A binder for the flagellar export chaperone FliS from Bacillota faces a mixed chemical problem. The site is largely helical, with leucines and aromatic rings lying among acidic side chains, so a partner has to cover greasy surface while accommodating the charges beside it.

The target sequence: MNDPYKNYKDNSINTMTRGEQLILLLDKAVQRLTIVSLMMEDGNFTEAIINLNKTRDIFNYLMACLDKKFEFATDLLQLYSFINAEIVKAAGKKDKTAIDNLIPIVIELRDTWKEAEKLARINK

The starting design, a 92-residue minibinder: MSEKEKKRREFVKAFLKLLAGGGGEVYEDFISFLESEYLSEETREKLREEFEDEDEDGEEIIEKIIEVLSDEEIKKLKELIIEIAAEYFRSL

The predicted pose of the binder on its target:
């Protein structure tokens, strides 16, 4: 429904660097995977798979936005492709353990890129 | 070693194993790091001992290297990965 404060959050996103937007998307991915783990624990695999597909959409978007003139984009493509492949396998097997193993990987990736984004802003 | 140091080492290990052979920047910079002055002579000696055998499993080699590096060397390696990412983020 209409949340009267939603536009303020969207405007805040519009003033973020692209690096900050990336970290926000990784944070959303962590949140969705955490919810998926809980849904699978409860046996709610229909909602878990919906949320896994939304998580895949995040990584598909991140891969589509890569600037391929940079060698590092090759590294990012491999990382995001791996995560998507693990999501697909976990969804097909309804494998909560695979999701639980993936969560810390995405958390550490988010936290590491957060350090990198902070460093990028300091050095312009 | 502390829990923070263990997590850093596990991250670096997993990251490099995933990126090995992919032709990206991180793995090439990791190889350059192993040839750099960042490594202590003690670490260089341990690496020489570990690689006298010509077993060439790339992921197993990475695991052995990461086990030999000190916590400070692992920290510097993660800092280099962060610098690569920061340079990319500046270009966005």
């Amino acid at each position: 429904m209409n949340d009267p404060y939603k536009n303020y959050k969207d405007n805040s996103i519009n003033t973020m660097t692209r690096g900050e937007q990336l970290i926000l998307l990784l944070d959303k991915a962590v949140q969705r995977l955490t919810i998926v783990s809980l849904m699978m624990e409860d046996g709610n695999f229909t909602e878990a798979i919906i949320n896994l597909n939304k998580t895949r959409d995040i990584f598909n978007y991140l891969m589509a936005c890569l600037d391929k003139k940079f060698e590092f984009a090759t590294d990012l493509l491999q990382l995001y492709s791996f995560i998507n492949a693990e999501i697909v396998k976990a969804a097909g097997k309804k494998d909560k353990t695979a999701i639980d193993n993936l969560i810390p990987i995405v958390i550490e990736l988010r936290d590491t890129w957060k350090e990198a984004e902070k460093l990028a802003r300091i050095n312009k | 070693m502390s829990e923070k140091e263990k997590k850093r080492r596990e991250f670096v290990k997993a990251f490099l194993k995933l990126l090995a052979g992919g032709g990206g920047e991180v793995y090439e910079d990791f190889i350059s790091f192993l040839e750099s002055e960042y490594l202590s002579e003690e670490t260089r000696e341990k690496l020489r001992e570990e690689f006298e055998d010509e077993d060439e499993d790339g992921e197993e080699i990475i695991e052995k290297i990461i086990e030999v590096l000190s916590d400070e060397e692992i920290k510097k390696l993660k800092e280099l990965i962060i610098e690569i990412a920061a340079e990319y983020f500046r270009s966005l």

Every structure and binding effect here, however believable, is computed rather than measured.

## Variant 1

Problem: Binder F15 rests against target L79 and W113, and binder A86 against target A116, L119 and A120. Determine whether predicted binding rises after F15->S/A86->E.

Solution: No, it falls steeply, and the binder cannot be placed with confidence. Losing a large ring and pushing a charge against nonpolar surface could each be responsible.

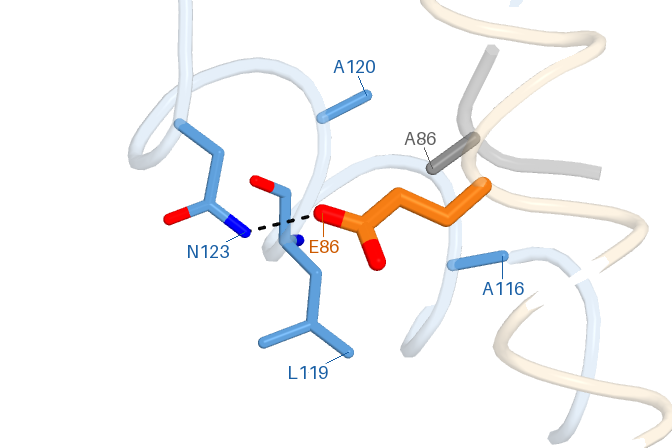
A86->E near target A116, L119 and A120, with the old side chain gray, the new one orange and target residues blue. Here and below, any dashes link polar atoms that lie close in one sampled model; the text goes by what most predictions agree on, which may be fewer bonds.

## Variant 2

Problem: Binder R90 touches target A120 and N123 and hydrogen-bonds to the A120 backbone. If R90->Y were the only difference from the starting design, would predicted binding remain the same?

Solution: No, it would decrease. The tyrosine lies against target K124 instead, apparently a poor exchange for the arginine's contacts.

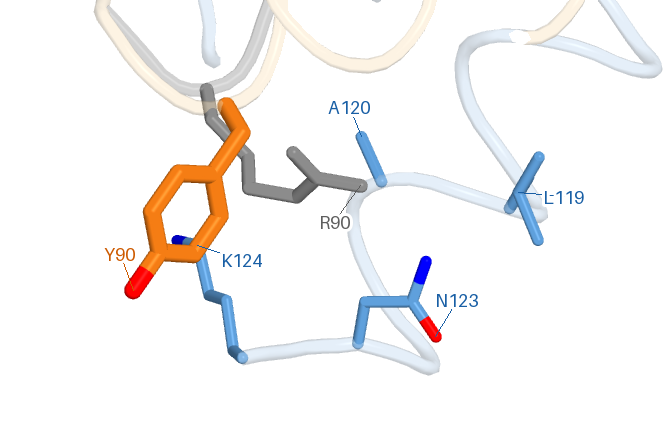
R90->Y with target A120, N123 and K124.

## Variant 3

Problem: Binder F15 meets target L79 and W113, while binder loop residue G24 grazes target E71, T74 and D75. Would the F15->M/G24->K variant outcompete the starting design?

Solution: No, it is predicted to lose by a wide margin. The methionine reaches target F72 and L79, the lysine finds no lasting partner, and binder E25 loses its backbone hydrogen bond to target D75. Either the missing ring or a less flexible loop may be at fault.

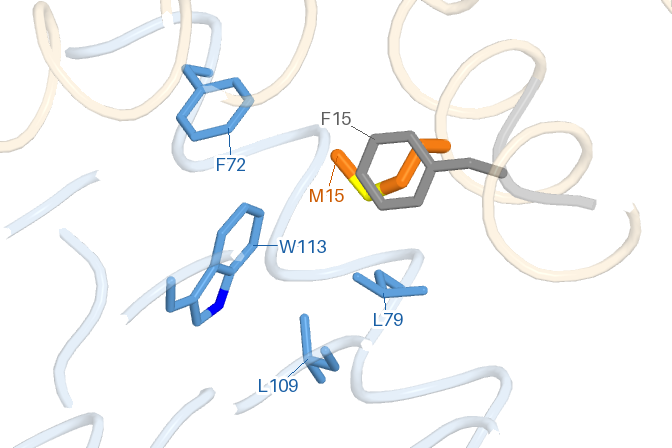
F15->M with target F72, L79 and W113.

## Variant 4

Problem: Binder L18 covers target L79 and F82, and binder R90 holds target A120 and N123. I would like to know how L18->D/R90->T compares with the starting design in predicted affinity.

Solution: It falls far short. Both new side chains only skim the target. Aspartate is a poor cover for a greasy patch and threonine lacks arginine's reach, so both may contribute.

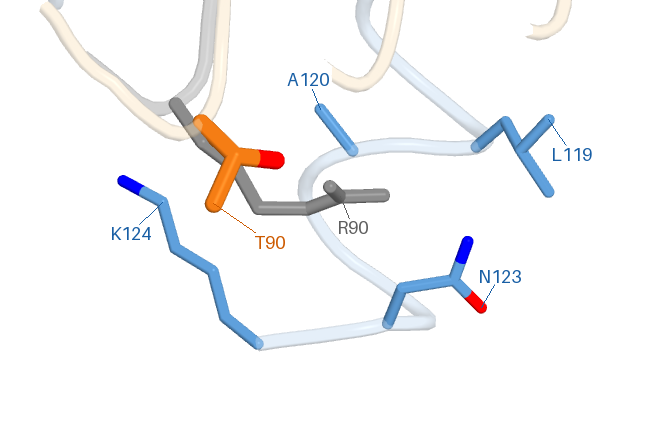
R90->T with target A120, N123 and K124.

## Variant 5

Problem: Binder K7, in the first helix, only brushes target E108. Binder I82, in the fifth, sits against target T112, E115 and A116. Should K7->R/I82->V be considered a gain-of-binding variant?

Solution: Yes, it is predicted to gain binding, and both replacements are carried forward. The arginine lies along target P104 and I107 and forms salt bridges with E108 and D111, while the valine keeps target E115 and A116. Longer reach and a trimmer fit are both plausible benefits, and this variant cannot separate them.

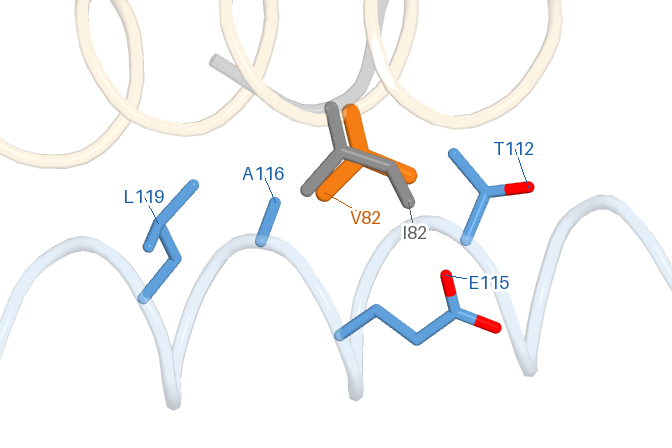
I82->V with target T112, E115 and A116.

## Variant 6

Problem: Binder L19 leans on target D75 and Q78. Does predicted binding survive L19->N intact?

Solution: No, it is weaker than in the best design so far. The asparagine keeps target D75 but loses Q78. Even these polar neighbours seem to prefer leucine's nonpolar bulk.

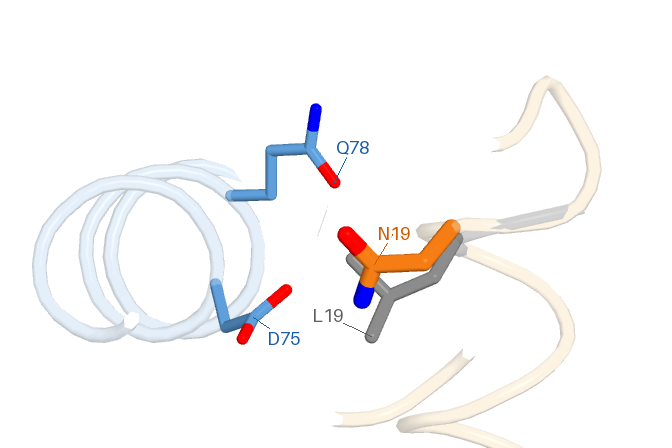
L19->N with target D75 and Q78.

## Variant 7

Problem: Binder I84 touches target F72. Binder Y88 contacts target F70, F72, A73, W113 and D67, hydrogen-bonding to the D67 backbone. Determine whether predicted binding rises after I84->K/Y88->E.

Solution: No, it stays about flat, and neither replacement is kept. The lysine still meets target F72, probably through its carbon chain, and binder I81 joins it. The glutamate makes only faint contact, so the contacts do not readily explain this tolerance.

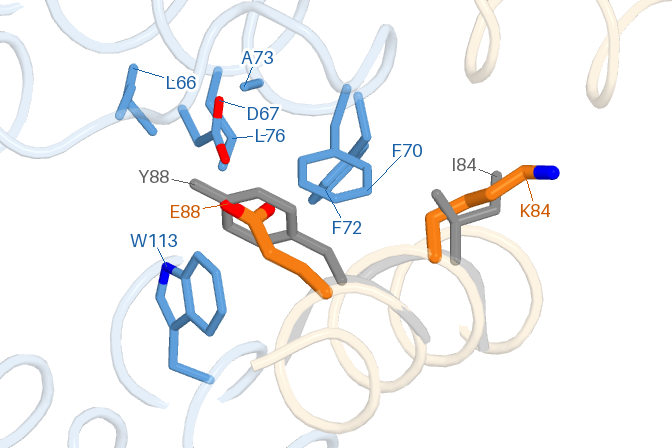
I84->K/Y88->E with target D67, F70, F72 and W113.

## Variant 8

Problem: Binder F11 nestles against target L79, E108 and L109. Binder V26, in the second helix, touches target F72 and D75, with a backbone hydrogen bond to D75. If F11->L/V26->H were the only difference from the best design so far, would predicted binding remain the same?

Solution: No, it would drop sharply. The leucine trades target L79 for T112, the histidine hardly engages, and the backbone bonds from binder residues 25 and 26 to target D75 vanish. The damage could come from either site.

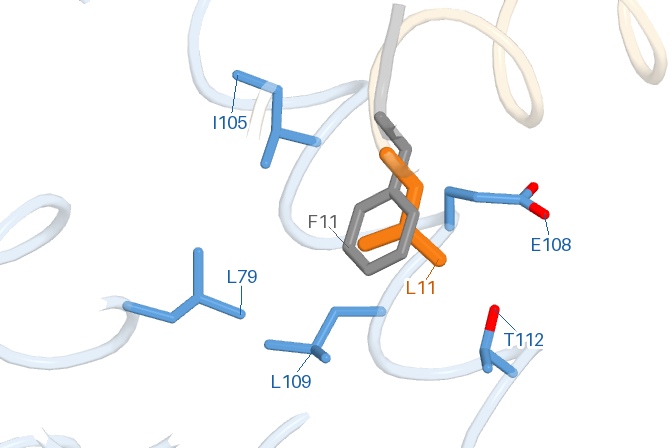
F11->L with target L79, E108, L109 and T112.

## Variant 9

Problem: The binder's terminal L92 touches target R18. Would the L92->I variant outcompete the best design so far?

Solution: Plausibly not; they look evenly matched in the prediction, and leucine stays. Isoleucine keeps target R18 and adds F70, while binder Y88 loses some contact with target D67. The chain end seems to accept either shape.

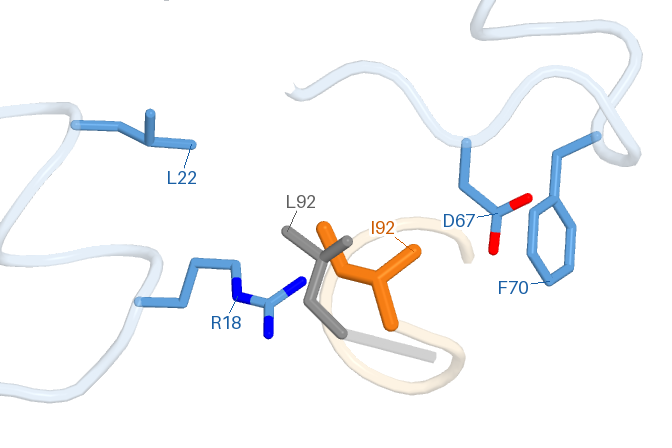
L92->I with target R18, D67 and F70.

## Variant 10

Problem: Binder R7 spans target P104, I107, E108 and D111, and binder R90 now rests on target A120. How does R7->F/R90->M compare with the best design so far in predicted affinity?

Solution: It falls far short. The methionine touches target A120 and N123, but the phenylalanine retains only target P104. A ring cannot hydrogen-bond to the acidic pair, a likely cost, though position 90 may share the blame.

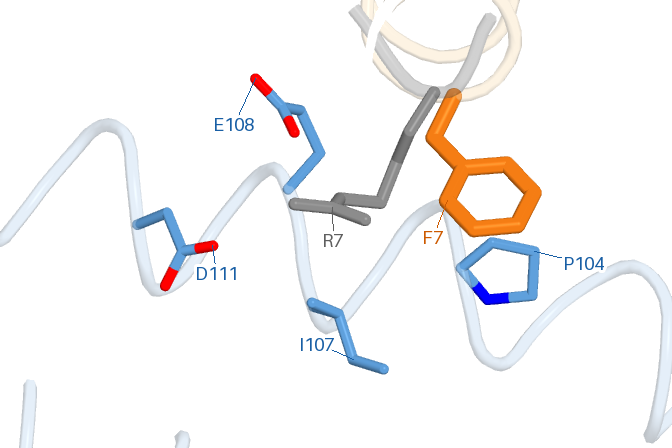
R7->F with target P104, I107, E108 and D111.

## Variant 11

Problem: In the best design so far, binder F15 lies against target D75 and L79. Should F15->R be considered a gain-of-binding variant?

Solution: No, it is predicted to lose binding heavily. The arginine only grazes target D75, and binder L19 comes away from target D75 and Q78. Despite the nearby acid, this spot appears to need a nonpolar ring against target L79.

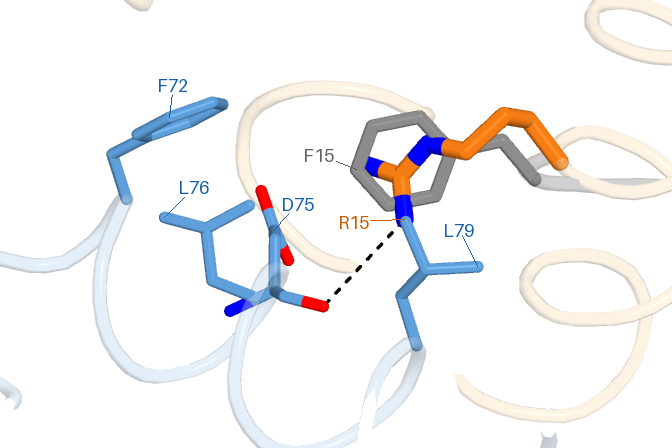
F15->R with target D75, L76 and L79.

## Variant 12

Problem: Binder R8 lightly touches target E108, and binder F15 meets target D75 and L79. Does predicted binding survive R8->H/F15->Y intact?

Solution: No, it weakens greatly. The histidine stays marginal, the tyrosine keeps only target L79, and binder R7 loses target P104, I107 and D111. The added hydroxyl may shift the first helix, although an effect of the histidine cannot be excluded.

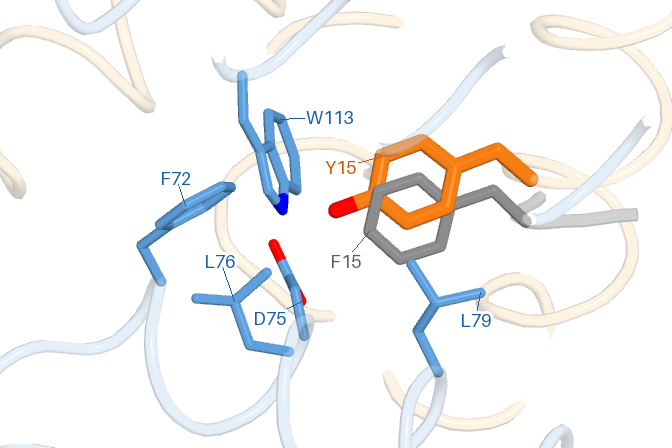
F15->Y with target F72, D75 and L79.

## Variant 13

Problem: Binder V82 sits against target E115 and A116. Binder Y88 hydrogen-bonds to the target D67 backbone amid F70, F72, A73 and W113. Determine whether predicted binding rises after V82->I/Y88->F.

Solution: No, it falls steeply. The isoleucine keeps the same partners, while the phenylalanine, unable to make that bond, moves against target L22, C65, L66, F70 and L76. Several first-helix contacts also disappear. Since variant 7 tolerates losing the bond, a shifted ring or extra bulk at 82 seems a likelier cause.

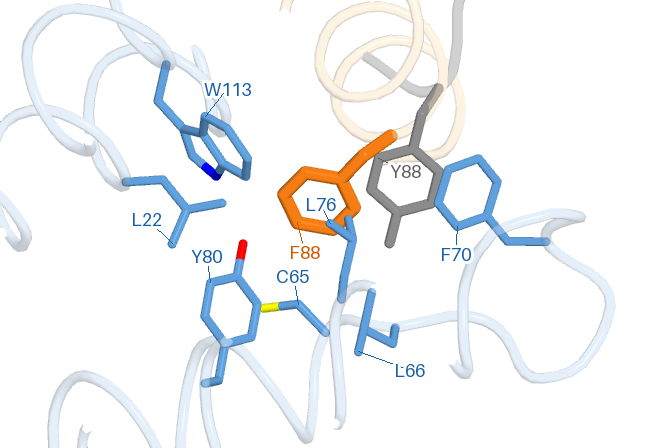
Y88->F with target L22, C65, L66, F70 and L76.

## Variant 14

Problem: Binder E59, in the fourth helix, has no lasting contact with the target. If E59->K were the only difference from the best design so far, would predicted binding remain the same?

Solution: Yes, about the same, and glutamate stays. The lysine also finds no partner, so the charge reversal is probably too remote to matter.

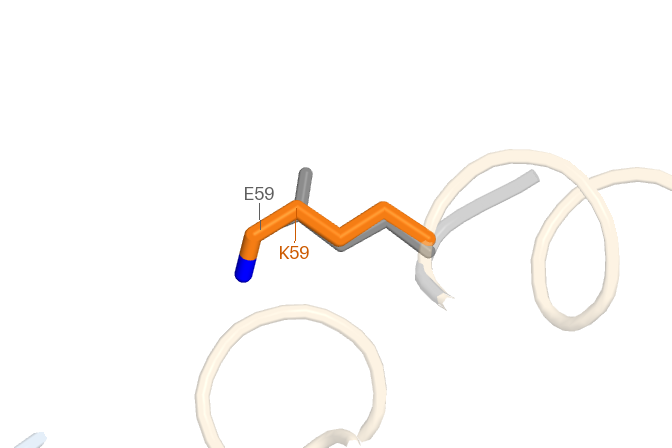
E59->K, with no target residue close enough to draw.

## Variant 15

Problem: Binder R7 lies along target P104 and I107 and forms salt bridges with E108 and D111. Would the R7->Q variant outcompete the best design so far?

Solution: Plausibly not; their predicted binding is similar, and arginine stays. Glutamine preserves contact with target P104, I107 and E108 and hydrogen-bonds to E108. Reach and a polar tip seem to matter more here than a full charge.

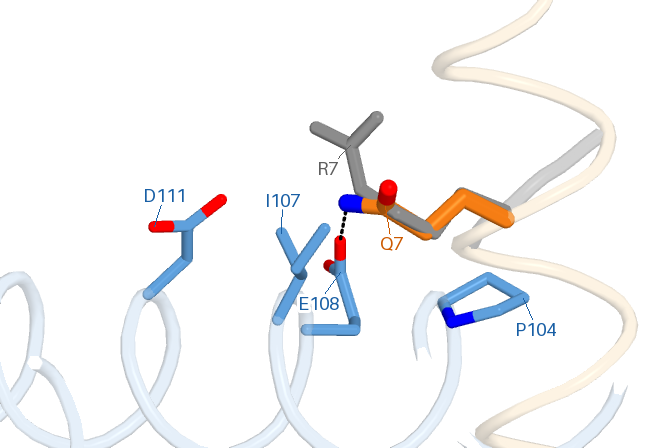
R7->Q with target P104, I107, E108 and D111.

## Variant 16

Problem: Binder D29, in the second helix, makes no persistent target contact. I would like to know how D29->A compares with the best design so far in predicted affinity.

Solution: It outperforms that design and is carried forward. The alanine does not touch the target either, but nearby binder E25 gains a hydrogen bond to the target F72 backbone. The effect is presumably indirect: alanine may steady the helix, or removing a negative charge may ease the approach to target E71 and D75.

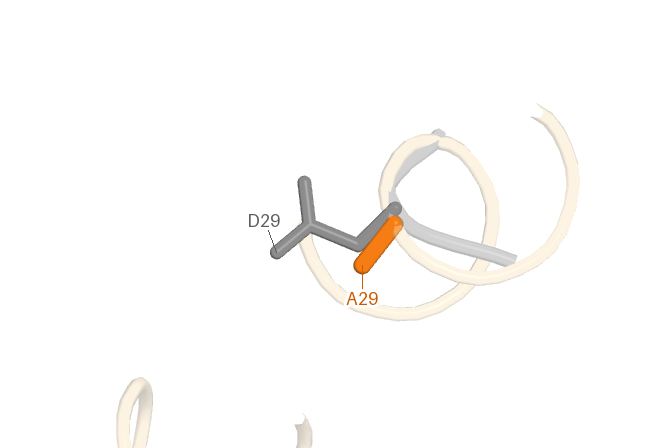
D29->A, with no target residue near enough to show.

## Variant 17

Problem: With A29 now in the binder, its L92 still touches target R18. Should L92->I be considered a gain-of-binding variant in this setting?

Solution: No, predicted binding is neutral, and leucine stays. Isoleucine exchanges target R18 for D67 and F70, again suggesting a forgiving chain end.

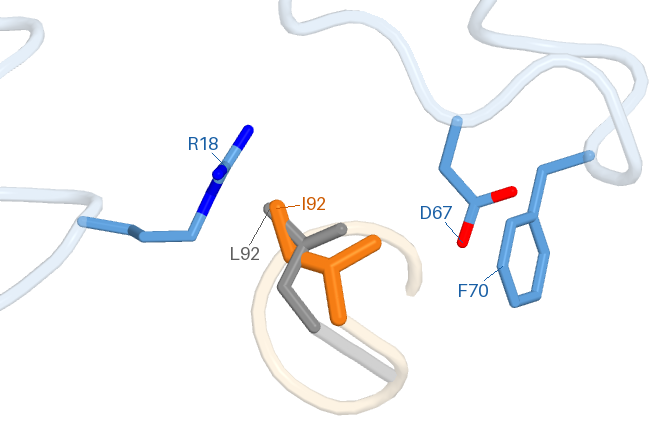
L92->I with target R18, D67 and F70.

## What this target wants

The overall best design is variant 16, which carries K7->R/D29->A/I82->V and is predicted to bind far better than the start, with a confidently modelled interface.

Its sequence: MSEKEKRRREFVKAFLKLLAGGGGEVYEAFISFLESEYLSEETREKLREEFEDEDEDGEEIIEKIIEVLSDEEIKKLKELIVEIAAEYFRSL

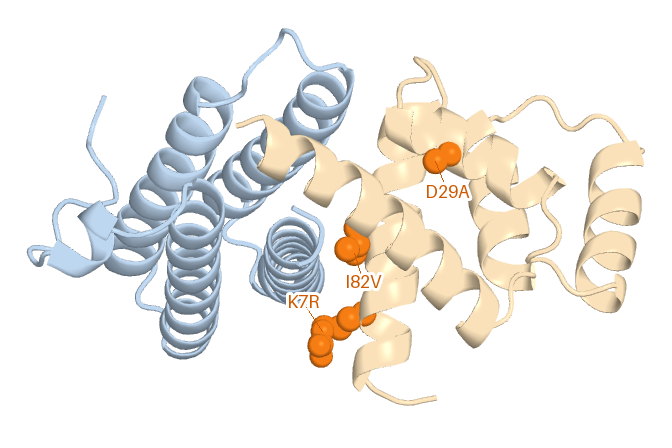
The whole final complex, with the target pale blue, the binder pale orange and side chains that differ from the start as orange spheres.

The predictions favor a nonpolar face on the binder's first helix, with F11, F15, L18 and L19 covering target L79, L109, F82 and their neighbours. Phenylalanine at binder position 15 looks especially important: every variant replacing it fares far worse, though only arginine is tested alone. Beside this face, binder position 7 suits a long polar side chain, arginine or glutamine, directed at target E108.

In the second helix, the predictions favor retaining the backbone bonds from binder E25 and V26 to target D75, with alanine rather than aspartate at 29. Along the fifth, they favor compact V82 and A86 around target A116, F89 against target W113, and arginine over tyrosine at 90. Binder Y88 contacts target F70 and F72, but the evidence on its importance is mixed. Binder positions 59 and 92 tolerate the replacements tried.

The main things to avoid, by these predictions, are charged or small polar side chains in the first helix's greasy face, even where a target acid lies nearby, and the assumption that a similar-looking ring will sit in the same way.